# Mutating a minibinder against a Ferroplasma acid sugar kinase domain protein

The target is a four-carbon acid sugar kinase nucleotide binding domain-containing protein from Ferroplasma: MNNMAIIIGSCTDITYRQVNYIRNNLISPVNSSTGHFNIQLFDLTGNNFAVITKKDFILSLKEYSVLVLSGGETAYTVLDNADFGYLESGPHILPLISTGIIYGGILDGKKYIIKGGSIGDESIYKKIIEYADINMR

The starting design is a 70-residue minibinder: MSRRRRRRALRASLEPMLGERAENVPFDDEFFDRLERFLDRNPQSVIYPKGKKRIFLNLPRADLEELIRQ

Structure prediction before any mutation:
Amino acid sequence: MNNMAIIIGSCTDITYRQVNYIRNNLISPVNSSTGHFNIQLFDLTGNNFAVITKKDFILSLKEYSVLVLSGGETAYTVLDNADFGYLESGPHILPLISTGIIYGGILDGKKYIIKGGSIGDESIYKKIIEYADINMR
Amino acid sequence: MSRRRRRRALRASLEPMLGERAENVPFDDEFFDRLERFLDRNPQSVIYPKGKKRIFLNLPRADLEELIRQ
């Protein structure tokens, strides 16, 4: 099974629009066209960021083949708490949207997409999911 | 973070990626000058987290090979 986690820890105006777009268009049972991934949104904005440091949260990420990490702080917090070794970088989707594979630690072998927190328009996660459908199955 | 501490952290992040090949990398001022210039032009390839010893590299292997070769 292909599972994708979208983990969003940034708290900007465009971030909230992007989260709303995901909920309304990308994971809603009525409106969803998710392609090959079962998508779980982890909206850690609004004072939920501390969850990302919890051992049980990090272990739960082992259930996903692709981790979409929004924000540099979100990315390094997940990776650091997972005790990763290094990142094997792949192509960029856009400037400041990087991809690759995690080597070492709890999340060894998982694919990542790291998006700058303020990067993209409100529909950016549609592009990210479409990219992953083609390139990360 | 001081220049010296930053370069030490960059080296520490590169060593797992390189494995045994790390012994053949000069890790001198000229290498770090090239690396830092590359990272300045490619901000998606690095995260400098505050309060952490580790720098998070997202550096394509082909670019790393080119930086070493020069």

The target site spans a helix bearing Tyr76, Leu79 and Asp80, strands bearing Tyr86, Glu88, Ser89, Ser98 and Tyr112, and loops bearing Phe84, His92 and Leu96. The binder covers it mostly with loop residues. Below, residues numbered up to 70 are the binder's, and higher numbers are the target's.

All structures and outcomes are computed predictions, untested by experiment.

## Round 1: Met17→Gln, Tyr48→Ser, Leu59→Ile

In the starting design, Met17 rests on target Tyr86, Leu59 grazes Ser89, and Tyr48 has no lasting target contact. Replacing them brings a large predicted gain, and the variant becomes the current lead.

The new residues behave much like the old. Elsewhere, Gln44 reaches Ser98, Pro49 meets Glu73, and Lys52 forms a salt bridge to Glu73, while Arg54 releases Phe84 and Gly85. The loop may have settled differently, though no single mutation can be credited.

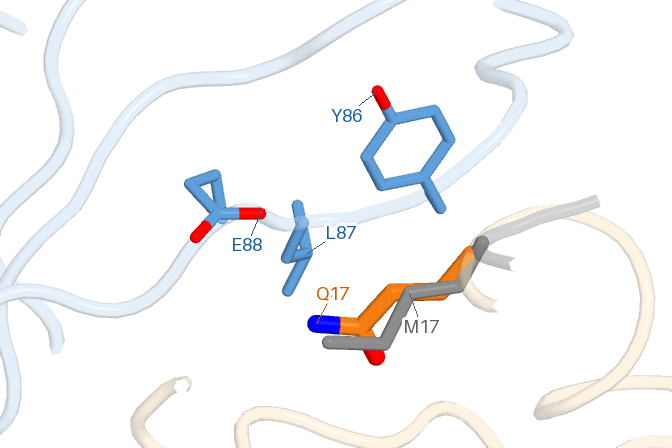
Met17→Gln near target Tyr86, Leu87 and Glu88, with the old side chain gray, the new one orange and target residues blue. Throughout, dashed lines are the polar contacts of just the one model drawn; the discussion ignores those that don't recur across predictions.

## Round 2: Ala12→Lys, Pro16→Ala, Leu67→Ile

Pro16 lies against target Tyr86, whereas Ala12 and Leu67 have no stable target partner. The result is a large predicted loss against the current lead.

Ala16 only brushes Gly85 and Tyr86, and the other positions stay out of contact. A methyl group probably covers the aromatic ring less well than proline does.

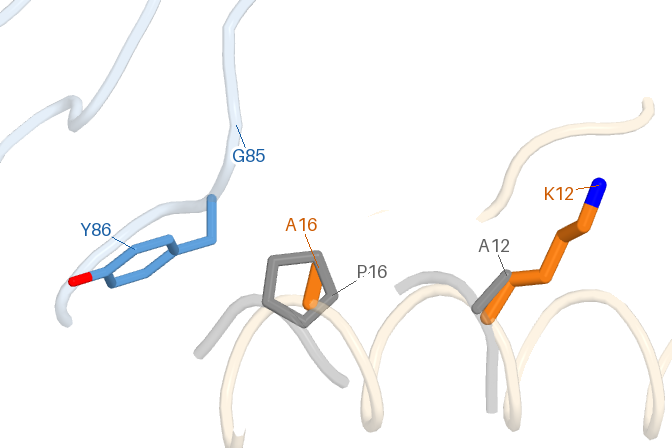
Pro16→Ala and Ala12→Lys, with target Gly85 and Tyr86.

## Round 3: Gln44→Asn, Asn58→Asp, Ile59→Val

Gln44 hydrogen-bonds to target His92 and touches Leu96 and Ser98. Asn58 sits against Leu87 and Tyr112 and bonds to Ser98, while Ile59 skims Ser89. The set is predicted to be harmless but no better, so the current lead stays.

Asn44 keeps His92 and Leu96 and bonds to the Pro95 backbone. Asp58 bonds to Ser89, Ser98 and Tyr112, and Val59 still skims Ser89. These conservative replacements seem to preserve the chemistry each position needs.

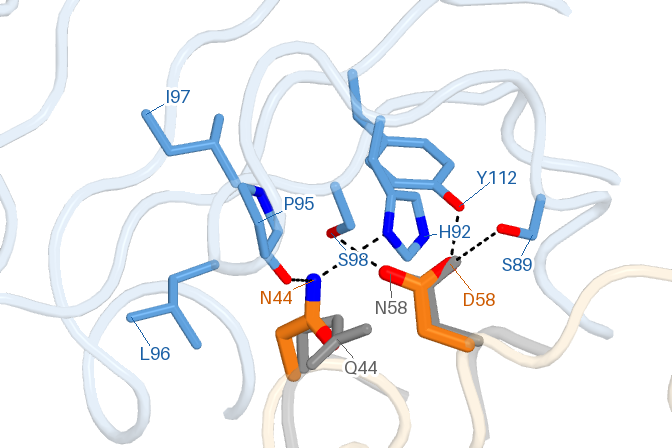
Asn58→Asp and Gln44→Asn among target Ser89, His92, Pro95, Ser98 and Tyr112.

## Round 4: Pro49→Asn, Lys53→Tyr, Asn58→His

Pro49 fits against target Gly72, Glu73 and Tyr76, Lys53 grazes Tyr76, and Asn58 bonds to Ser98. These mutations are predicted to be very harmful.

The binder can no longer be placed reliably, so its new contacts are unknown. Losing proline may loosen the loop, or histidine may crowd the space beside Tyr112.

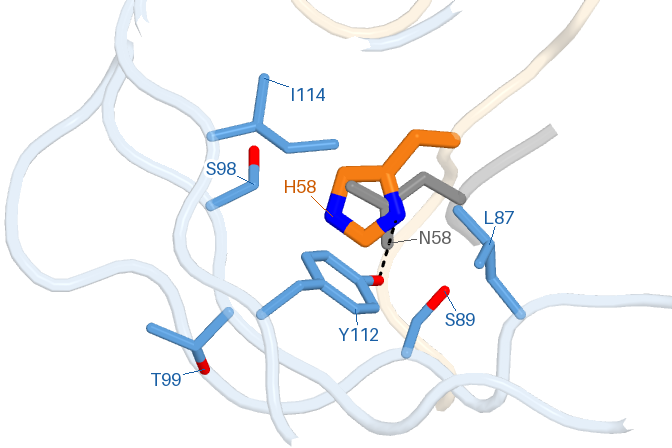
Asn58→His beside target Leu87, Ser89, Ser98 and Tyr112.

## Round 5: Pro16→Glu, Gln17→Asn, Gln44→Met

Pro16 and Gln17 share target Tyr86, and Gln44 hydrogen-bonds to His92. A large predicted loss follows.

Glu16 hardly reaches Tyr86, and Met44 retains the packing without the hydrogen bond. Asn17 adds a bond to the Leu87 backbone, but the Lys52–Glu73 and Arg61–Glu88 salt bridges disappear. The scattered losses probably outweigh that addition.

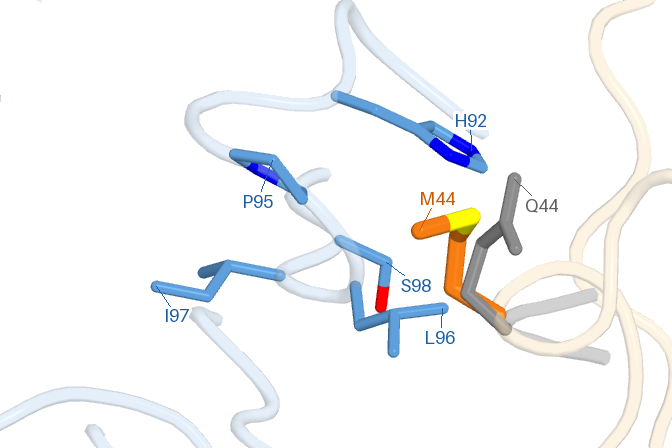
Gln44→Met near target His92, Leu96 and Ser98.

## Round 6: Pro49→Lys, Phe56→Leu, Ile59→Leu

Phe56 nestles among target Tyr76, Leu79, Asp80 and Phe84, Pro49 meets the same helix, and Ile59 brushes Ser89. The combination is predicted to be strongly harmful.

Lys49 pairs with Glu73 and hydrogen-bonds to Thr77, but Lys52 loses its own bridge to Glu73. Leu56 no longer reaches Asp80, and Arg54 shifts its packing from Tyr76 to Phe84. The new charge pair may merely replace an old one while leucine fills less space.

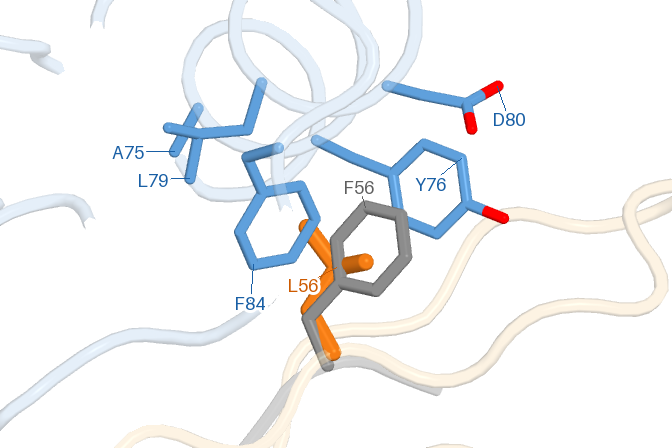
Phe56→Leu against target Tyr76, Leu79, Asp80 and Phe84.

## Round 7: Pro49→Tyr, Leu57→Asn, Pro60→Lys

Pro49 contacts the target helix, Leu57 lightly touches Leu87, and Pro60 rests on Ser89 and His92. The predicted loss is large.

No dependable binding arrangement emerges. Proline restricts the backbone, so removing both could leave the loop too flexible.

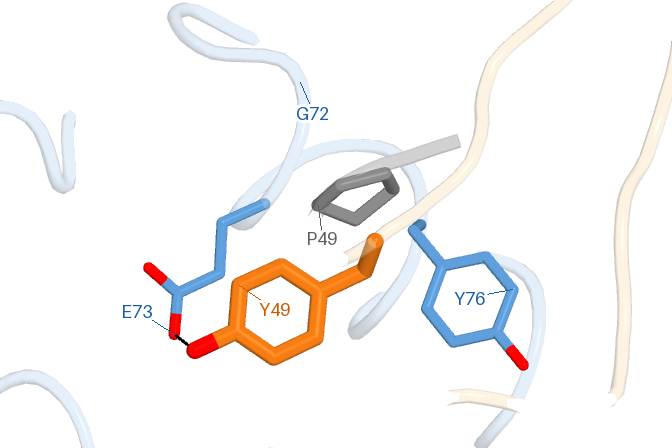
Pro49→Tyr beside target Gly72, Glu73 and Tyr76.

## Round 8: Pro16→His, Lys52→Phe, Phe56→Trp

Aromatic rings replace Pro16 on target Tyr86, Lys52 at Glu73 and Tyr76, and Phe56 beside Leu79 and Phe84. This is predicted to be highly harmful.

The binder's position becomes uncertain. Phenylalanine cannot preserve the Glu73 salt bridge, and tryptophan may be too broad for position 56.

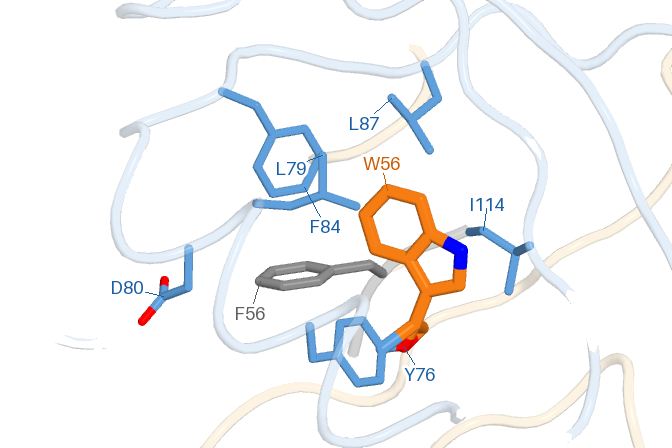
Phe56→Trp among target Tyr76, Leu79, Asp80 and Phe84.

## Round 9: Gln17→Leu, Gln44→Leu, Leu57→Trp

Gln17 lies on target Tyr86, Gln44 bonds to His92, and Leu57 just reaches Leu87. Together the mutations give a large predicted loss.

The modelled complex is too doubtful to supply contacts. Like methionine, leucine at 44 lacks the amide shared by glutamine and asparagine, which may matter beside His92.

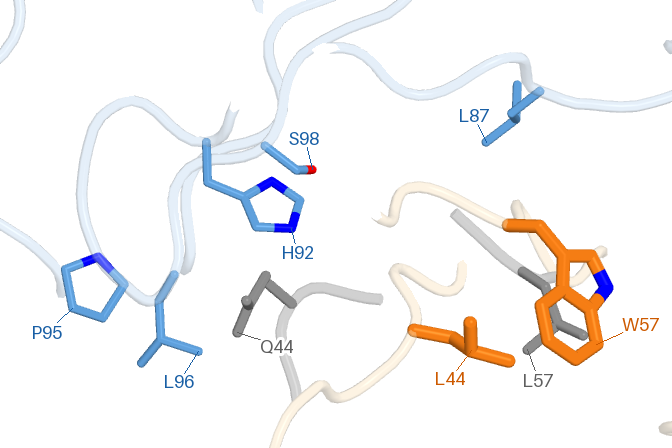
Gln44→Leu and Leu57→Trp laid onto the earlier design's pose, near target Leu87, His92 and Leu96.

## Round 10: Arg54→Gln, Phe56→Met, Leu57→Tyr

Arg54 forms a salt bridge with target Asp80 and holds Tyr76 through packing and a backbone hydrogen bond. Phe56 touches both residues, and Leu57 grazes Leu87. Changing them is predicted to be very harmful.

The variant finds no clear seat on the target. Losing both a positive charge and an aromatic ring plausibly undermines contact with the helix.

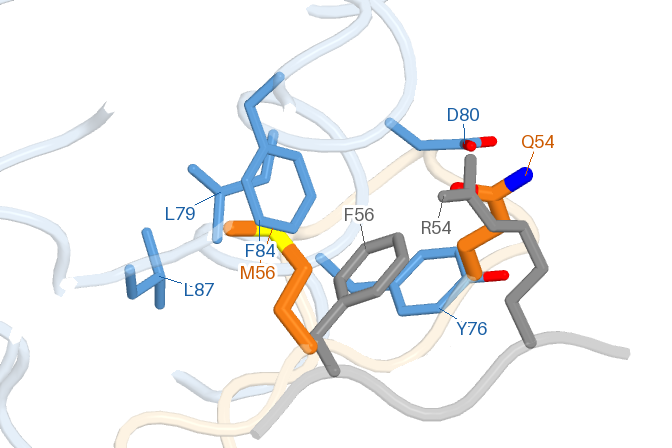
Phe56→Met and Arg54→Gln overlaid on the earlier design's pose, with target Tyr76, Leu79, Asp80 and Phe84.

## Round 11: Asn24→Ser, Arg54→Lys, Asn58→Ser

Asn24 makes no persistent target contact, Arg54 engages Tyr76 and Asp80, and Asn58 meets Leu87, Ser98 and Tyr112. The outcome is a predicted gain, and this variant becomes the current lead.

Lys54 keeps the Tyr76 packing and Asp80 salt bridge, Ser58 hydrogen-bonds to Ser89 and Tyr112, and Ser24 stays out of contact. Ile47 now reaches Ile114, and Pro60 extends over Gly90 and Pro91. The smaller serine at 58 may let the loop sit closer, although its effect is not isolated.

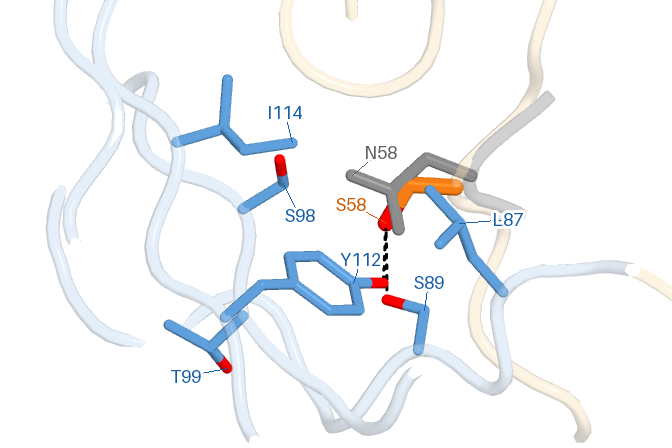
Asn58→Ser among target Leu87, Ser89, Ser98, Tyr112 and Ile114.

## Round 12: Asn42→Thr, Phe56→Met, Pro60→Asn

Asn42 touches target His92, Phe56 lies against the helix and Phe84, and Pro60 spans Ser89 to His92. Relative to the new lead, the variant shows a large predicted loss.

Its placement is unresolved. Flexible methionine and polar asparagine may be poor substitutes for the rings at 56 and 60.

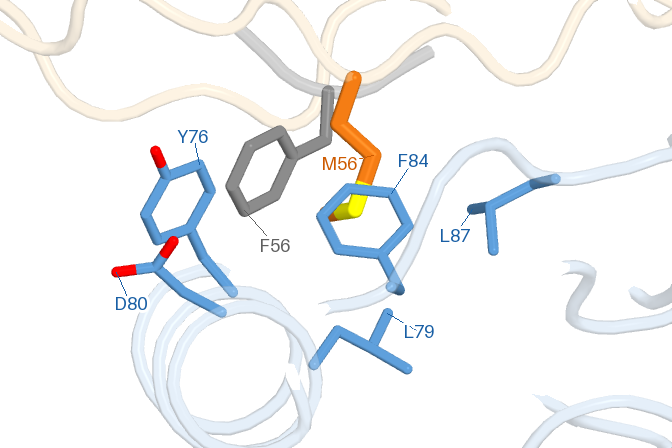
Phe56→Met near target Tyr76, Leu79 and Phe84.

## Round 13: Gln17→Asn, Lys54→Glu, Phe56→Leu

Gln17 contacts target Tyr86, while Lys54 and Phe56 both engage Tyr76 and Asp80. These replacements are predicted to be severely harmful.

No trustworthy interface remains to inspect. Glutamate at 54 would face the like-charged Asp80, making repulsion a likely contributor alongside the missing Phe56 ring.

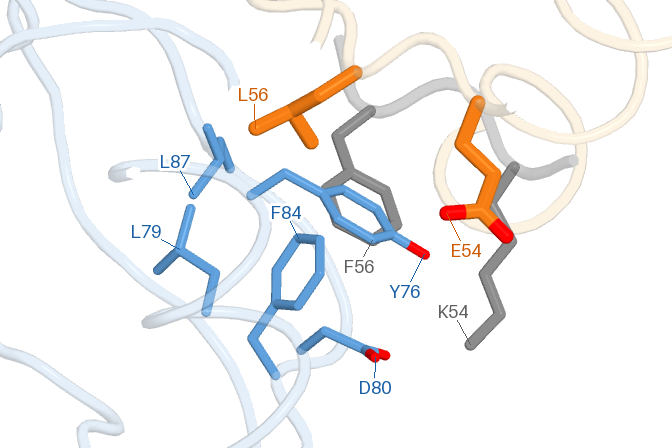
Phe56→Leu and Lys54→Glu beside target Tyr76, Leu79 and Asp80.

## Round 14: Asn42→Ser, Phe56→Trp, Ser58→Arg

Asn42 leans on target His92, Phe56 adjoins Leu79 and Phe84, and Ser58 bonds to Ser89 and Tyr112. Mutating them produces a large predicted loss.

The binding geometry is uncertain. Both 56 and 58 grow, and the extra bulk may hold the loop off the surface.

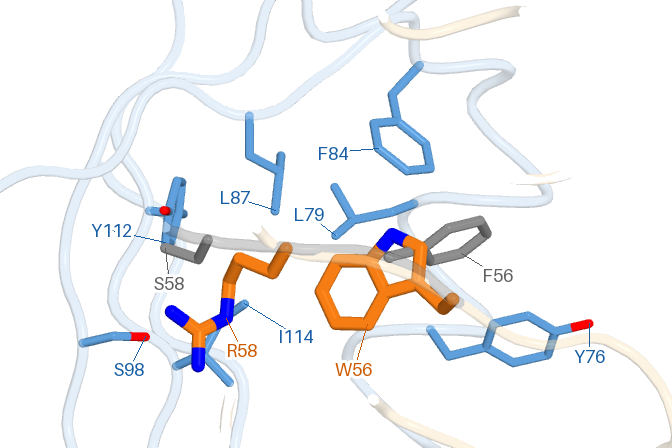
Ser58→Arg and Phe56→Trp with target Tyr76, Phe84, Leu87 and Tyr112.

## Round 15: Pro16→Leu, Ser45→Ala, Ile59→Glu

Pro16 covers target Tyr86, Ser45 hydrogen-bonds to His92, and Ile59 skims Ser89. The set is predicted to be strongly harmful.

With no reliable complex, contacts cannot identify the cause. Candidates include the lost proline, the missing hydroxyl at 45, and a new negative charge in the vicinity of Glu88.

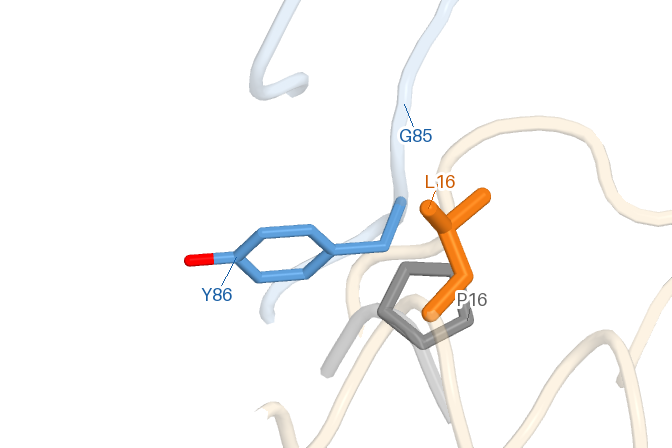
Pro16→Leu laid onto the earlier design's pose, beside target Gly85 and Tyr86.

## Round 16: Phe56→Met, Ser58→His, Pro60→Ser

Phe56 meets the target helix, Ser58 bonds to Ser89 and Tyr112, and Pro60 lies along Ser89 to His92. Here the predicted loss is large.

The binder has no well-defined position. Methionine at 56 and histidine at 58 also appear in earlier losses, suggesting poor fits, but neither is tested alone.

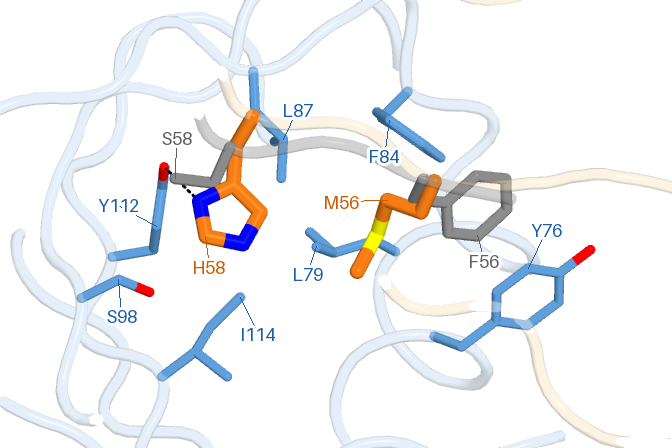
Phe56→Met and Ser58→His near target Tyr76, Phe84, Ser98 and Tyr112.

## Round 17: Ile47→Val, Pro49→Tyr, Leu57→Met

Ile47 tucks against target Ala75, Tyr76 and Ile114, Pro49 sits over Gly72, Glu73 and Tyr76, and Leu57 brushes Leu87. The mutations are predicted to be very harmful.

New contacts cannot be assigned with confidence. Valine may fall short of Ile114, while tyrosine may not fit where proline approaches the helix.

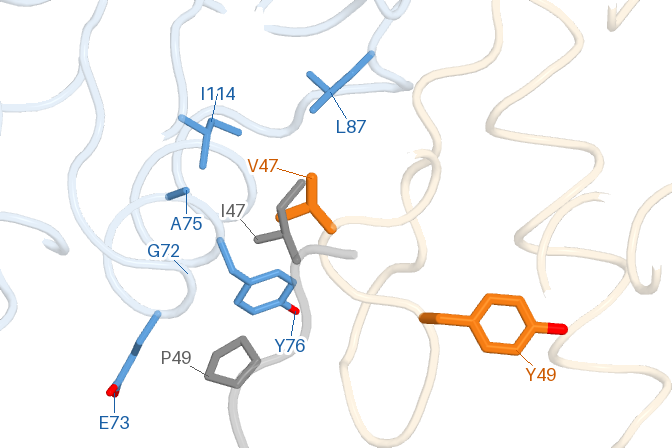
Ile47→Val and Pro49→Tyr against target Gly72, Ala75, Tyr76 and Ile114.

## Round 18: Gln17→Phe, Pro49→His, Arg61→Lys

Gln17 rests on target Tyr86, Pro49 meets the helix, and Arg61 forms a salt bridge with Glu88. A large predicted loss results.

Phe17 touches Tyr86 and Glu88, but His49 misses Gly72, Lys61 merely grazes Ser89, and Lys52 loses its bridge to Glu73. Added aromatic packing apparently fails to offset the broken salt bridges.

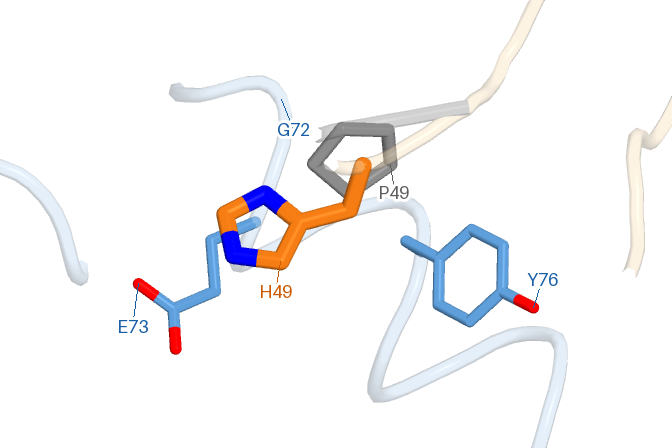
Pro49→His beside target Gly72, Glu73 and Tyr76.

## The final design and the target's preferences

The best design comes from round 11 and represents a large predicted gain over the start. It carries Met17→Gln, Tyr48→Ser and Leu59→Ile from round 1, plus Asn24→Ser, Arg54→Lys and Asn58→Ser.

Final sequence: MSRRRRRRALRASLEPQLGERAESVPFDDEFFDRLERFLDRNPQSVISPKGKKKIFLSIPRADLEELIRQ

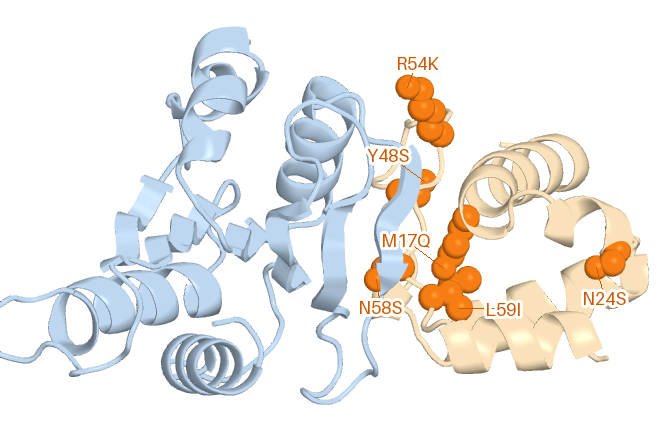
The final complex, with the target pale blue, the binder pale orange and side chains that differ from the start as orange spheres.

Because mutations always come in groups, preferences at single positions are inferences. Along the target helix, the predictions favor close hydrophobic packing around Tyr76 by binder Ile47, Pro49 and Phe56. They also favor positive charges opposite the target's acids: Lys52 at Glu73, lysine or arginine at 54 for Asp80, and Arg61 at Glu88, where the variant carrying lysine loses the bridge.

Across the target's strands and loops, the predictions favor Pro16 and Gln17 on Tyr86, Pro60 along Ser89 to His92, and an amide at 44 with Ser45 beside His92. Position 58 appears to need a small hydrogen-bonding side chain near Tyr112, with serine in the best design and asparagine or aspartate tolerated.

The changes to avoid, on these predictions, are replacing Phe56 or the prolines at 16, 49 and 60, putting histidine or arginine at 58, making 44 hydrophobic, and removing or reversing the positive charges that face the target's acids.